The target is a lysozyme inhibitor LprI-like N-terminal domain-containing protein from Erwiniaceae.

Target sequence: MKLTALVLLSLTFPMIGLAAEPGEEIDQQLQACKLHANSTADNAQCYSSAIQQWDDELNKQYQLLLNAQPQSVRQKIIAAQRSWLHYRDSYNAAISAYYQQQQGTVWPLVAAESKLKVIRDKAIDLYKLRVSTDLAAEQE

Starting minibinder sequence: SKLTEADLREILEAVHKLREKGIWPNSYAKKFVKRKGVSARDLLSAAEDFVRDEGLEEYEDDALAIRSFADTQ

Modelled complex:
């Protein structure tokens, strides 16, 4: 350990790219659904289905994160998730109001994509938080 | 309407309990509307009217969650 500071820095592993992110199959199914969609209504259903699947994935990742935590940490994660749920509901309302100013059938789809991204990003964020301390994820 | 006052109390209380646990209530809401044979929009309209008409300020955030559900169906 002759240059100990450099060795300590080399022991930290980046989280990025070590394990498959959750919901890749959901994203693939959304793209396949859109390729077969023949109308705006078909596309809207594709997004509705993907949002439902990401809702389920979000709750799964949230429960997985909580399962191994002591009560004091669990309470803080629950409090943060409650605040995020309120943010998401308010932001979804804002997204809807924002795009409702536009004329045309594409804008509800743009709104749906924005709402999907909010859920998807949170589910992935909770996964990354949970696995950030998992030595098994560092092995690929 | 197909939604009774008891139905509206049930869904608002269930959404409230789930949100207190940090759980996203949309899966419950989807099963609820299917079970009652109503649309998500019918649920939203009934829930907003019920909360407003009965002055149930403690359920305003739960009604907002129902709106978020209906807007993503």
């Amino acid at each position: 350990m002759k240059l100990t500071a450099l060795v300590l820095l080399s022991l930290t592993f980046p989280m990025i790219g070590l394990a498959a992110e959750p919901g890749e199959e959901i994203d693939q199914q959304l793209q396949a659904c859109k390729l077969h969609a023949n109308s705006t209504a078909d596309n809207a259903q594709c997004y509705s289905s993907a949002i439902q699947q990401w809702d389920d994935e979000l709750n799964k990742q949230y429960q997985l994160l909580l399962n191994a935590q002591p009560q004091s940490v669990r309470q803080k994660i629950i409090a943060a998730q409650r605040s995020w749920l309120h943010y998401r509901d308010s932001y979804n309302a804002a997204i809807s109001a924002y795009y409702q100013q536009q004329q045309g059938t594409v804008w509800p789809l743009v709104a749906a994509e924005s709402k999907l991204k909010v859920i998807r990003d949170k589910a992935i964020d909770l996964y990354k938080l949970r696995v950030s301390t998992d030595l098994a994820a560092e092995q690929e | 309407s197909k939604l009774t006052e008891a139905d509206l109390r049930e869904i608002l209380e269930a959404v409230h309990k789930l949100r207190e646990k940090g759980i996203w209530p949309n899966s419950y809401a989807k099963k609820f509307v299917k079970r009652k044979g109503v649309s998500a929009r019918d649920l939203l309209s009934a829930a907003e009217d019920f909360v407003r008409d009965e002055g149930l300020e403690e359920y305003e955030d739960d009604a907002l969650a129902i709106r978020s559900f209906a807007d993503t169906q």

All structures and outcomes described here are computed predictions, and none comes from a binding experiment.

## Candidate 1: Q73K

The substitution Q73K lowers predicted affinity, so the starting design remains the incumbent. Binder Q73 is the last residue of the chain and only grazes target S48. With lysine there, the complex cannot be modelled reliably, and so faint an original contact does little to explain the loss.

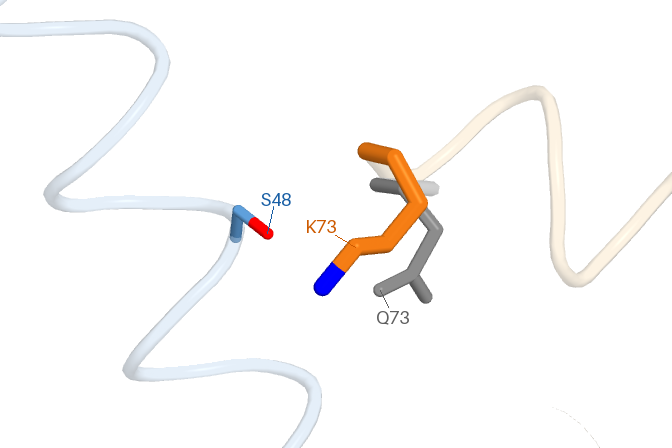
Q73K beside target S48, with the old side chain in gray, the new one in orange and the target in blue. In every panel, a dashed line is a polar contact in that particular model; a bond that most other predictions lack is treated as absent in the text.

## Candidate 2: G22M/W24I

With G22M/W24I, predicted affinity is much lower, and the incumbent stays. Both positions lie in the loop after binder helix 1. W24 rests against target D55, L85 and R88, with a backbone hydrogen bond to N59, while binder G22 skirts target Y62, Q81, R82 and L85. The candidate has no dependable bound arrangement. Methionine may crowd a space that suits glycine, or branched isoleucine may fit the loop poorly, but these effects cannot be separated.

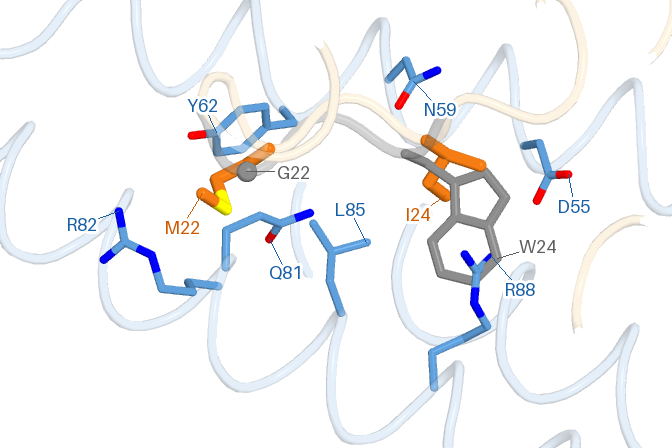
W24I and G22M with target D55, N59, Y62, L85 and R88.

## Candidate 3: E20D/N26Y

Predicted affinity is higher for E20D/N26Y, which becomes the incumbent. In binder helix 1, D20 stays as loosely associated with target I78 and R82 as E20 was. In helix 2, N26 only brushed target D55 and R88, whereas Y26 lays its ring against target Q52. Binder W24 also gains a hydrogen bond to target D89 and loses its backbone bond to N59. The added aromatic surface is a plausible source of the gain, although tyrosine is not tested alone.

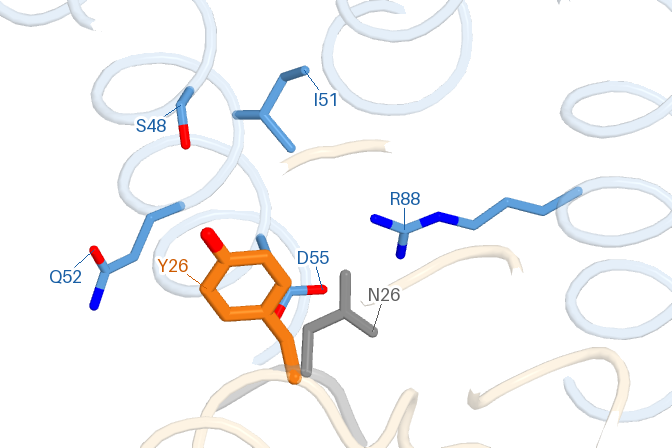
N26Y with target I51, Q52, D55 and R88.

## Candidate 4: Y26F/S68R

Y26F/S68R brings a large fall in predicted affinity and is discarded. In the incumbent, binder Y26 leans on target Q52, and S68 in binder helix 4 fits against target D89, hydrogen bonding to it and to N92. The candidate loses both hydroxyls and cannot be placed with confidence. Arginine might seem a natural partner for the aspartate, but it may be too long for a site that serine reaches directly. The change at position 26 could also contribute.

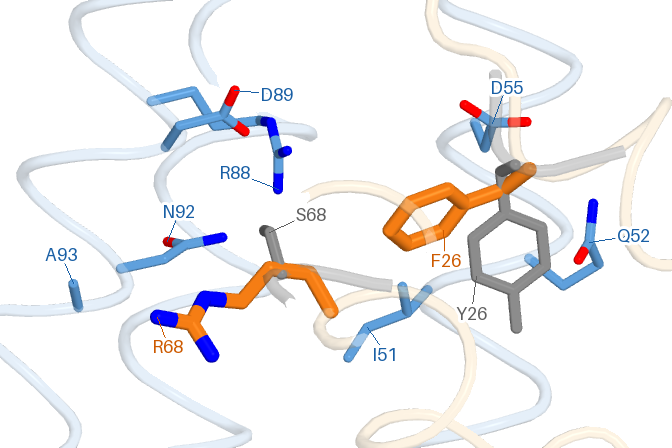
Y26F and S68R with target Q52, D55, R88, D89 and N92.

## Candidate 5: K21N

K21N has lower predicted affinity than the incumbent and is not kept. This residue of binder helix 1 hydrogen bonds to target Y62 through its backbone, and asparagine preserves that bond. Further away, binder K30 loses a hydrogen bond to target Q52. Asparagine is less favorable in helices than lysine, so an indirect effect on the binder's shape is possible.

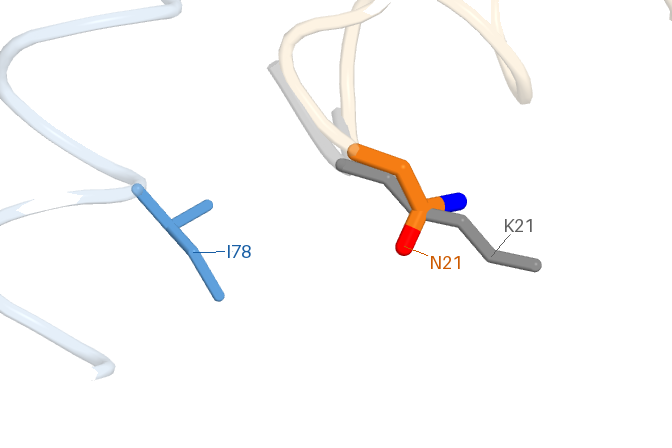
K21N near target I78.

## Candidate 6: E13K

The charge reversal E13K lowers predicted affinity, leaving the incumbent in place. Neither glutamate nor lysine makes a lasting contact with the target from this position in binder helix 1, so the contacts do not explain the result.

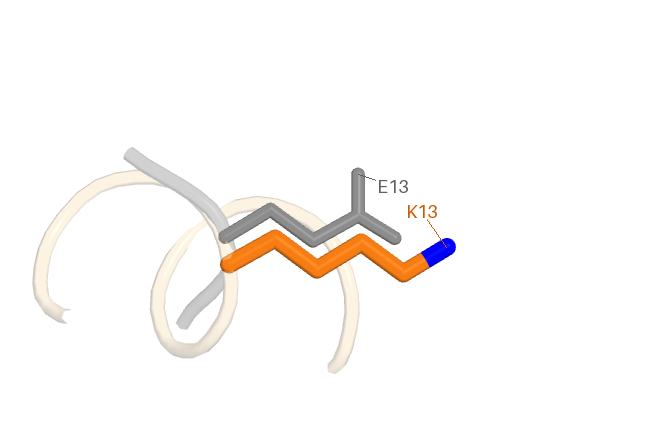
E13K, with no target residue close enough to be drawn.

## Candidate 7: D20L/S27D/D61E

For D20L/S27D/D61E, predicted affinity is lower, and the incumbent holds. Binder L20 remains marginal to target I78 and R82, while the longer E61 in binder helix 4 now reaches firmly to target H86. In binder helix 2, S27D gives up a light contact with target D56. Repulsion between the aspartates is one possible cause, though the other substitutions cannot be excluded.

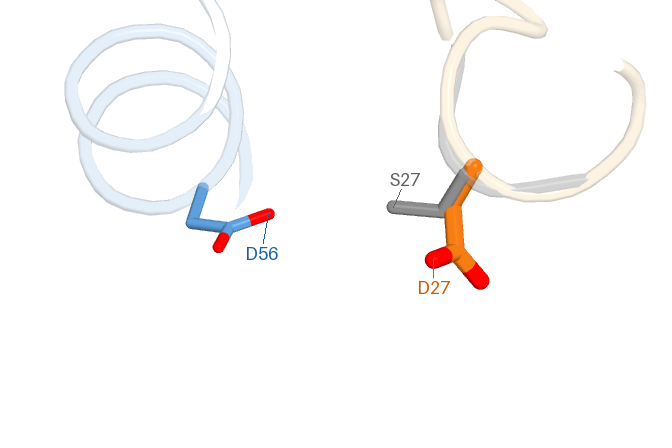
S27D beside target D56.

## Candidate 8: I23V/Q73D

Predicted affinity drops sharply with I23V/Q73D, and neither substitution is retained. In the binder loop, V23 settles against target Y62, where I23 only skimmed N59, Y62, Q63 and L85. Terminal D73 still just reaches target S48. Binder W24 gains contact with target I51 and I119 but loses its hydrogen bond to D89. Binder S68 gains a bond to target R88, while binder T72 loses its backbone bond to target S48. The lost bonds may outweigh the new contacts, though the size of the fall is hard to explain.

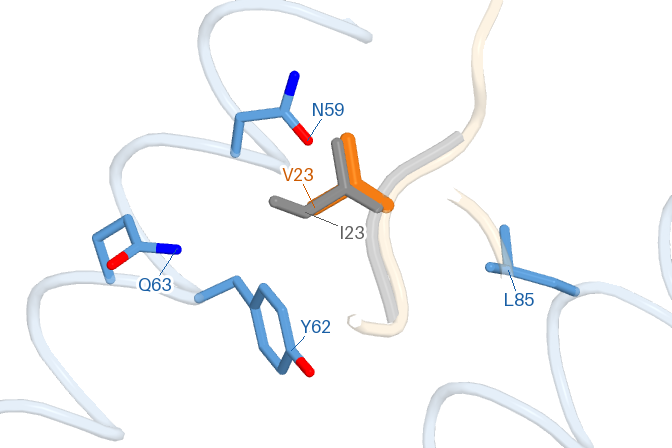
I23V with target N59, Y62, Q63 and L85.

## Candidate 9: D61T/A65R/D71Y

D61T/A65R/D71Y gives far lower predicted affinity and is set aside. All three positions belong to binder helix 4 and make light contact in the incumbent: D61 with target H86, A65 with target D89, and D71 with target S96 and K115. No reliable complex emerges. Bulky arginine and tyrosine may prevent the helix from seating, and removing the acid near target K115 may add to the cost.

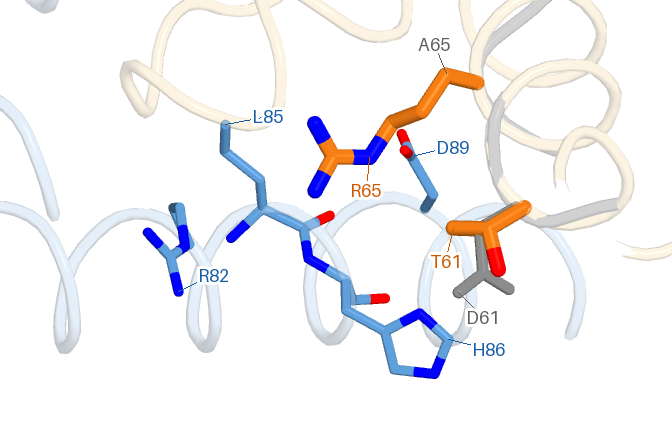
A65R and D61T, with the candidate laid onto the earlier design's pose, near target R82, L85, H86 and D89.

## Candidate 10: R19S/K21R

The incumbent also stays after R19S/K21R, whose predicted affinity is lower. In binder helix 1, S19 keeps faint contact with target R82 and L85 but no longer reaches H86 or D89, while R21 preserves the backbone bond to target Y62. Binder D20 gains a salt bridge with target R82, and binder W24 meets target I119 but loses its bond to D89. Weaker engagement around the acidic D89 may account for the decline.

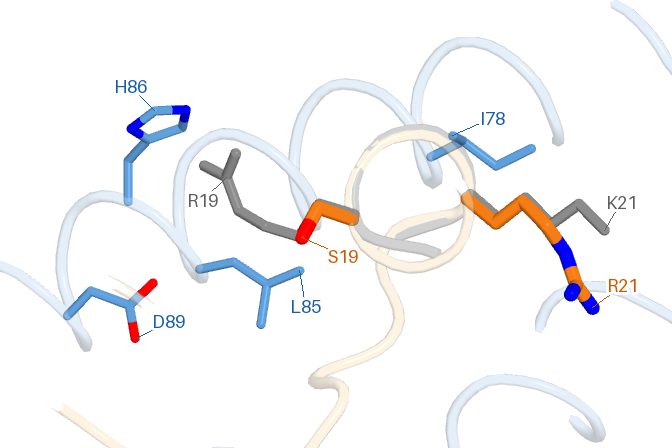
R19S and K21R with target I78, L85, H86 and D89.

## Candidate 11: R19W/Y26P/D71S

Under R19W/Y26P/D71S, predicted affinity is much lower, and the candidate is dropped. The binder shifts on the target. Its W19 presses against target R82 and L85, its S71 hydrogen bonds to target R88, and its D61 and L64 engage target R82 and L85, respectively. However, binder P26 abandons target Q52 and only grazes D55, binder K21 loses its bond to target Y62, and binder W24 loses its hold on target R88 and D89. The new contacts apparently fail to compensate, and proline may also distort helix 2.

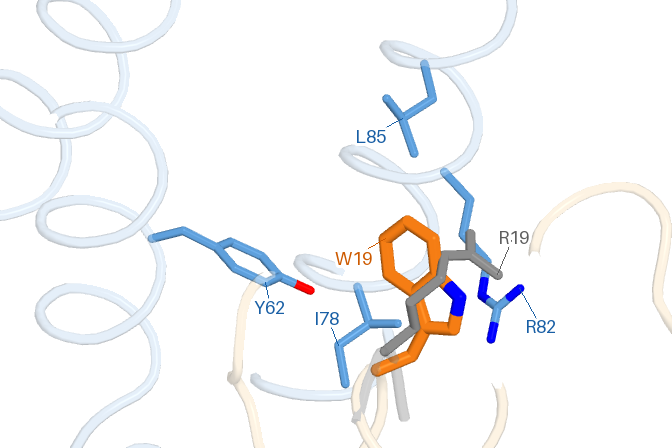
R19W, with the old binder laid onto the new pose, near target Y62, I78, R82 and L85.

## Candidate 12: S27A/D61E

Predicted affinity is lower with S27A/D61E, so the incumbent is unchanged. Binder A27 lightly meets target D55 instead of D56, and binder E61 again lies against target H86. Since alanine is uncharged, repulsion cannot explain both this result and candidate 7. Each removes the serine hydroxyl and introduces E61, and either shared change could be responsible.

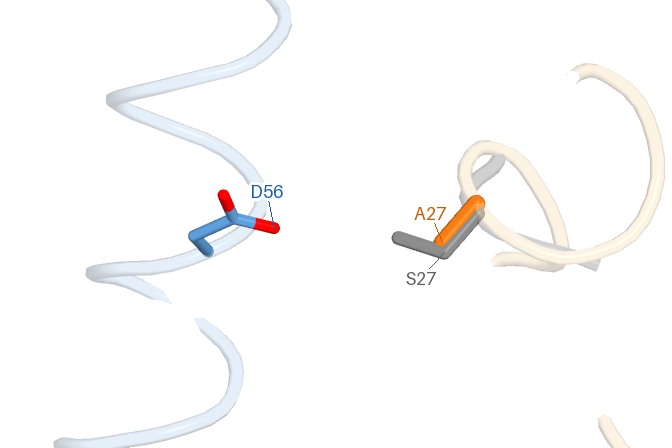
S27A beside target D56.

## Candidate 13: Y26E/D71S

Y26E/D71S lowers predicted affinity and is not carried forward. Binder E26 contacts target Q52 and D55, bringing its negative charge close to that of the aspartate. Binder S71 hydrogen bonds to target K115 through both backbone and side chain. Elsewhere, binder D20 forms a salt bridge with target R82, and binder W24 loses its bond to target D89. Exchanging an aromatic ring for a repelled acid plausibly costs more than the new bonds return.

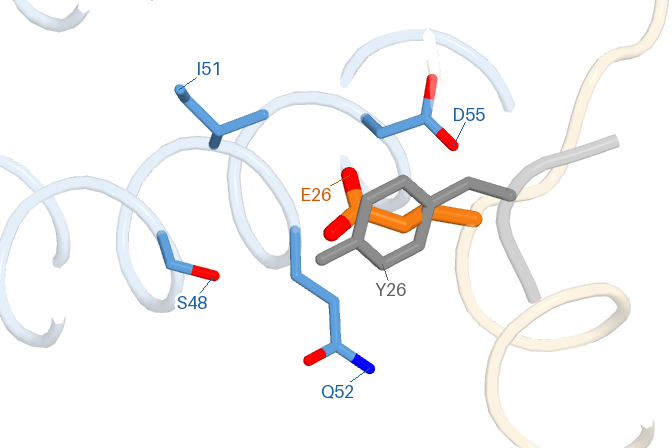
Y26E with target S48, I51, Q52 and D55.

## Candidate 14: W24F

W24F raises predicted affinity and becomes the incumbent. Binder W24 lay against target L85 and R88 and hydrogen bonded to D89, whereas the smaller F24 only brushes D55, L85 and R88. Its neighbors rearrange: binder I23 meets target N59, and binder Y26 moves from target Q52 onto D55, adding a backbone hydrogen bond there. Binder K30 loses its bond to target Q52, and binder S68 fits less closely against target D89. This substitution is isolated, and its gain suggests that tryptophan's bulk hindered the seating of the surrounding residues.

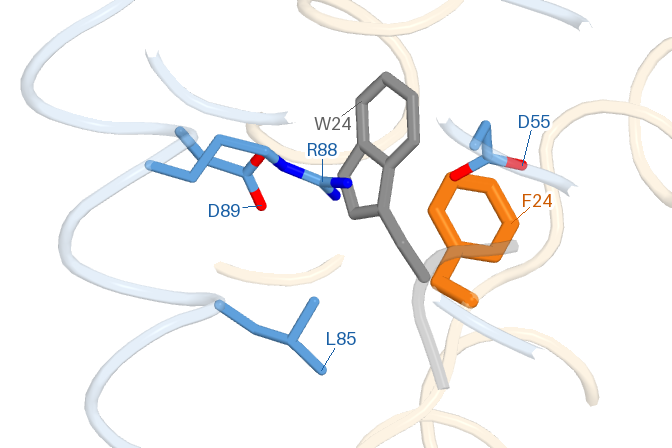
W24F with target D55, L85, R88 and D89.

## Candidate 15: D20E/F24S/D71E

With D20E/F24S/D71E, predicted affinity is higher, and all three substitutions pass into the new incumbent. Restored binder E20 remains peripheral to target I78 and R82. Binder S24 replaces the ring's faint contacts with hydrogen bonds to target D55 and R88, plus a backbone bond to N59. Binder E71 keeps the salt bridge that D71 was making with target K115 and also hydrogen bonds to S96.

Elsewhere, binder Y26 exchanges its backbone bond to target D55 for a bond to N92, and binder I23 withdraws from target N59. Binder K30 and S68 close against target Q52 and D89, respectively. A hydroxyl can both donate and accept hydrogen bonds, which may suit serine to the opposite charges of target D55 and R88. The longer acid at position 71 may share the credit.

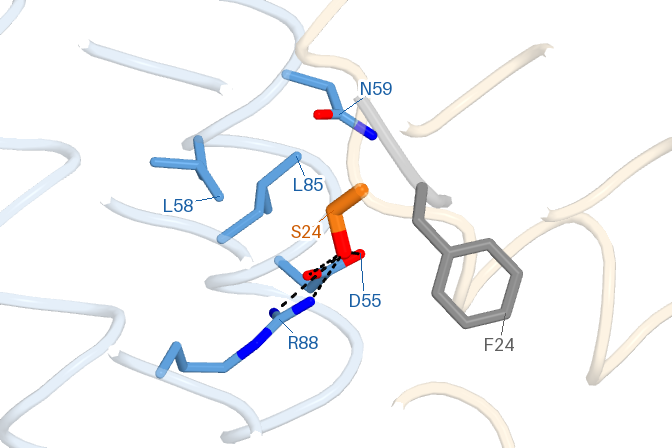
F24S with target D55, L58, N59, L85 and R88.

## Candidate 16: E20L/K30R/L64M

E20L/K30R/L64M leaves predicted affinity about the same, and the incumbent is kept. Binder L20 stays at the margin of target I78 and R82. In binder helix 2, R30 maintains contact with target Q52 and adds a hydrogen bond, while M64 in binder helix 4 covers target D89 as leucine did. These positions seem tolerant of such replacements, although opposing effects could cancel.

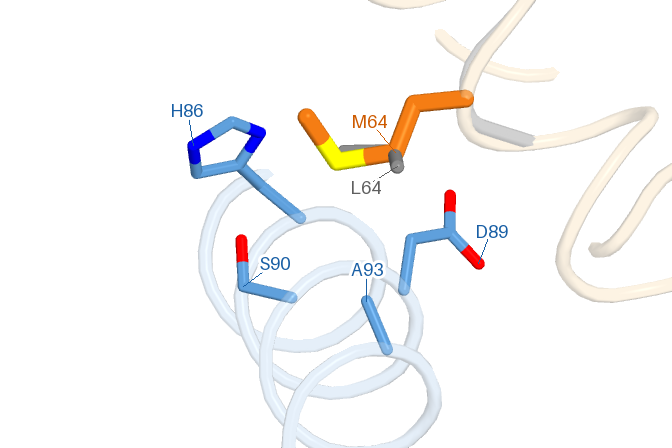
L64M with target H86, D89, S90 and A93.

## Candidate 17: E20F

Predicted affinity is essentially unchanged by E20F, which is not adopted. Where binder E20 only grazed target I78 and R82, F20 lies against R82 and forms a backbone hydrogen bond to it. Binder E71 meanwhile loses its salt bridge with target K115, so a gain at one site may be offset at the other.

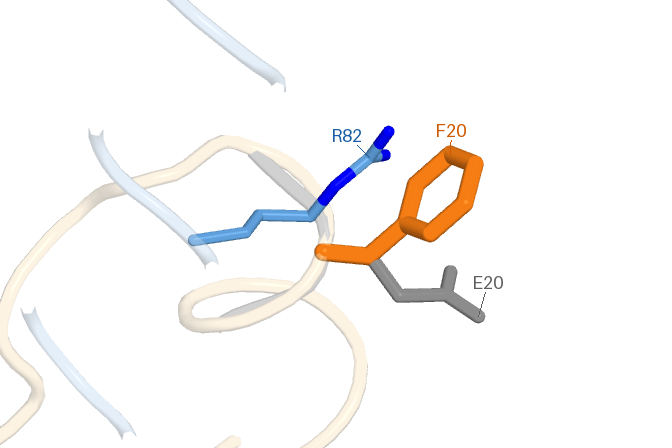
E20F beside target R82.

## The final design and the target's preferences

Candidate 15 is the best design overall, with a confidently modelled interface and much higher predicted affinity than the start. Its net substitutions are W24S/N26Y/D71E, since position 20 has returned to glutamate.

Final sequence: SKLTEADLREILEAVHKLREKGISPYSYAKKFVKRKGVSARDLLSAAEDFVRDEGLEEYEDDALAIRSFAETQ

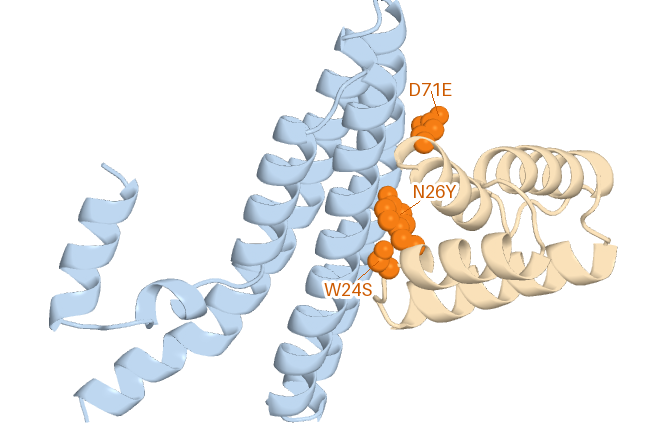
The final complex, with the target in pale blue, the binder in pale orange and the side chains that differ from the start as orange spheres.

The predictions favor a binder that meets this helical, largely polar surface with well-placed hydrogen bonds and limited bulk. At binder position 24, phenylalanine is preferred to tryptophan, and the best design uses a small serine to link target D55, R88 and N59. Aromatic surface appears useful at binder position 26, where tyrosine covers target I51, D55 and R88 and bonds to N92. Nearby, binder K21 offers its backbone to target Y62, binder I23 rests against the same ring, and a long basic residue at binder position 30 meets target Q52.

Along binder helix 4, the favored pattern is leucine or methionine at 64 against target D89, serine at 68 for target D89 and N92, and glutamate at 71 for target S96 and K115. Binder T72 completes it by contacting target I51 and bonding to S48 through its backbone. Binder position 20 appears permissive.

The predictions disfavor E13K, K21N and Q73K individually. With less certainty, because the substitutions come in combinations, they argue against large side chains at binder positions 22, 65 and 68, an acid or proline at 26, and replacing R19 or S27. Added contacts alone are a poor guide, as several candidates gain them while their predicted affinity falls.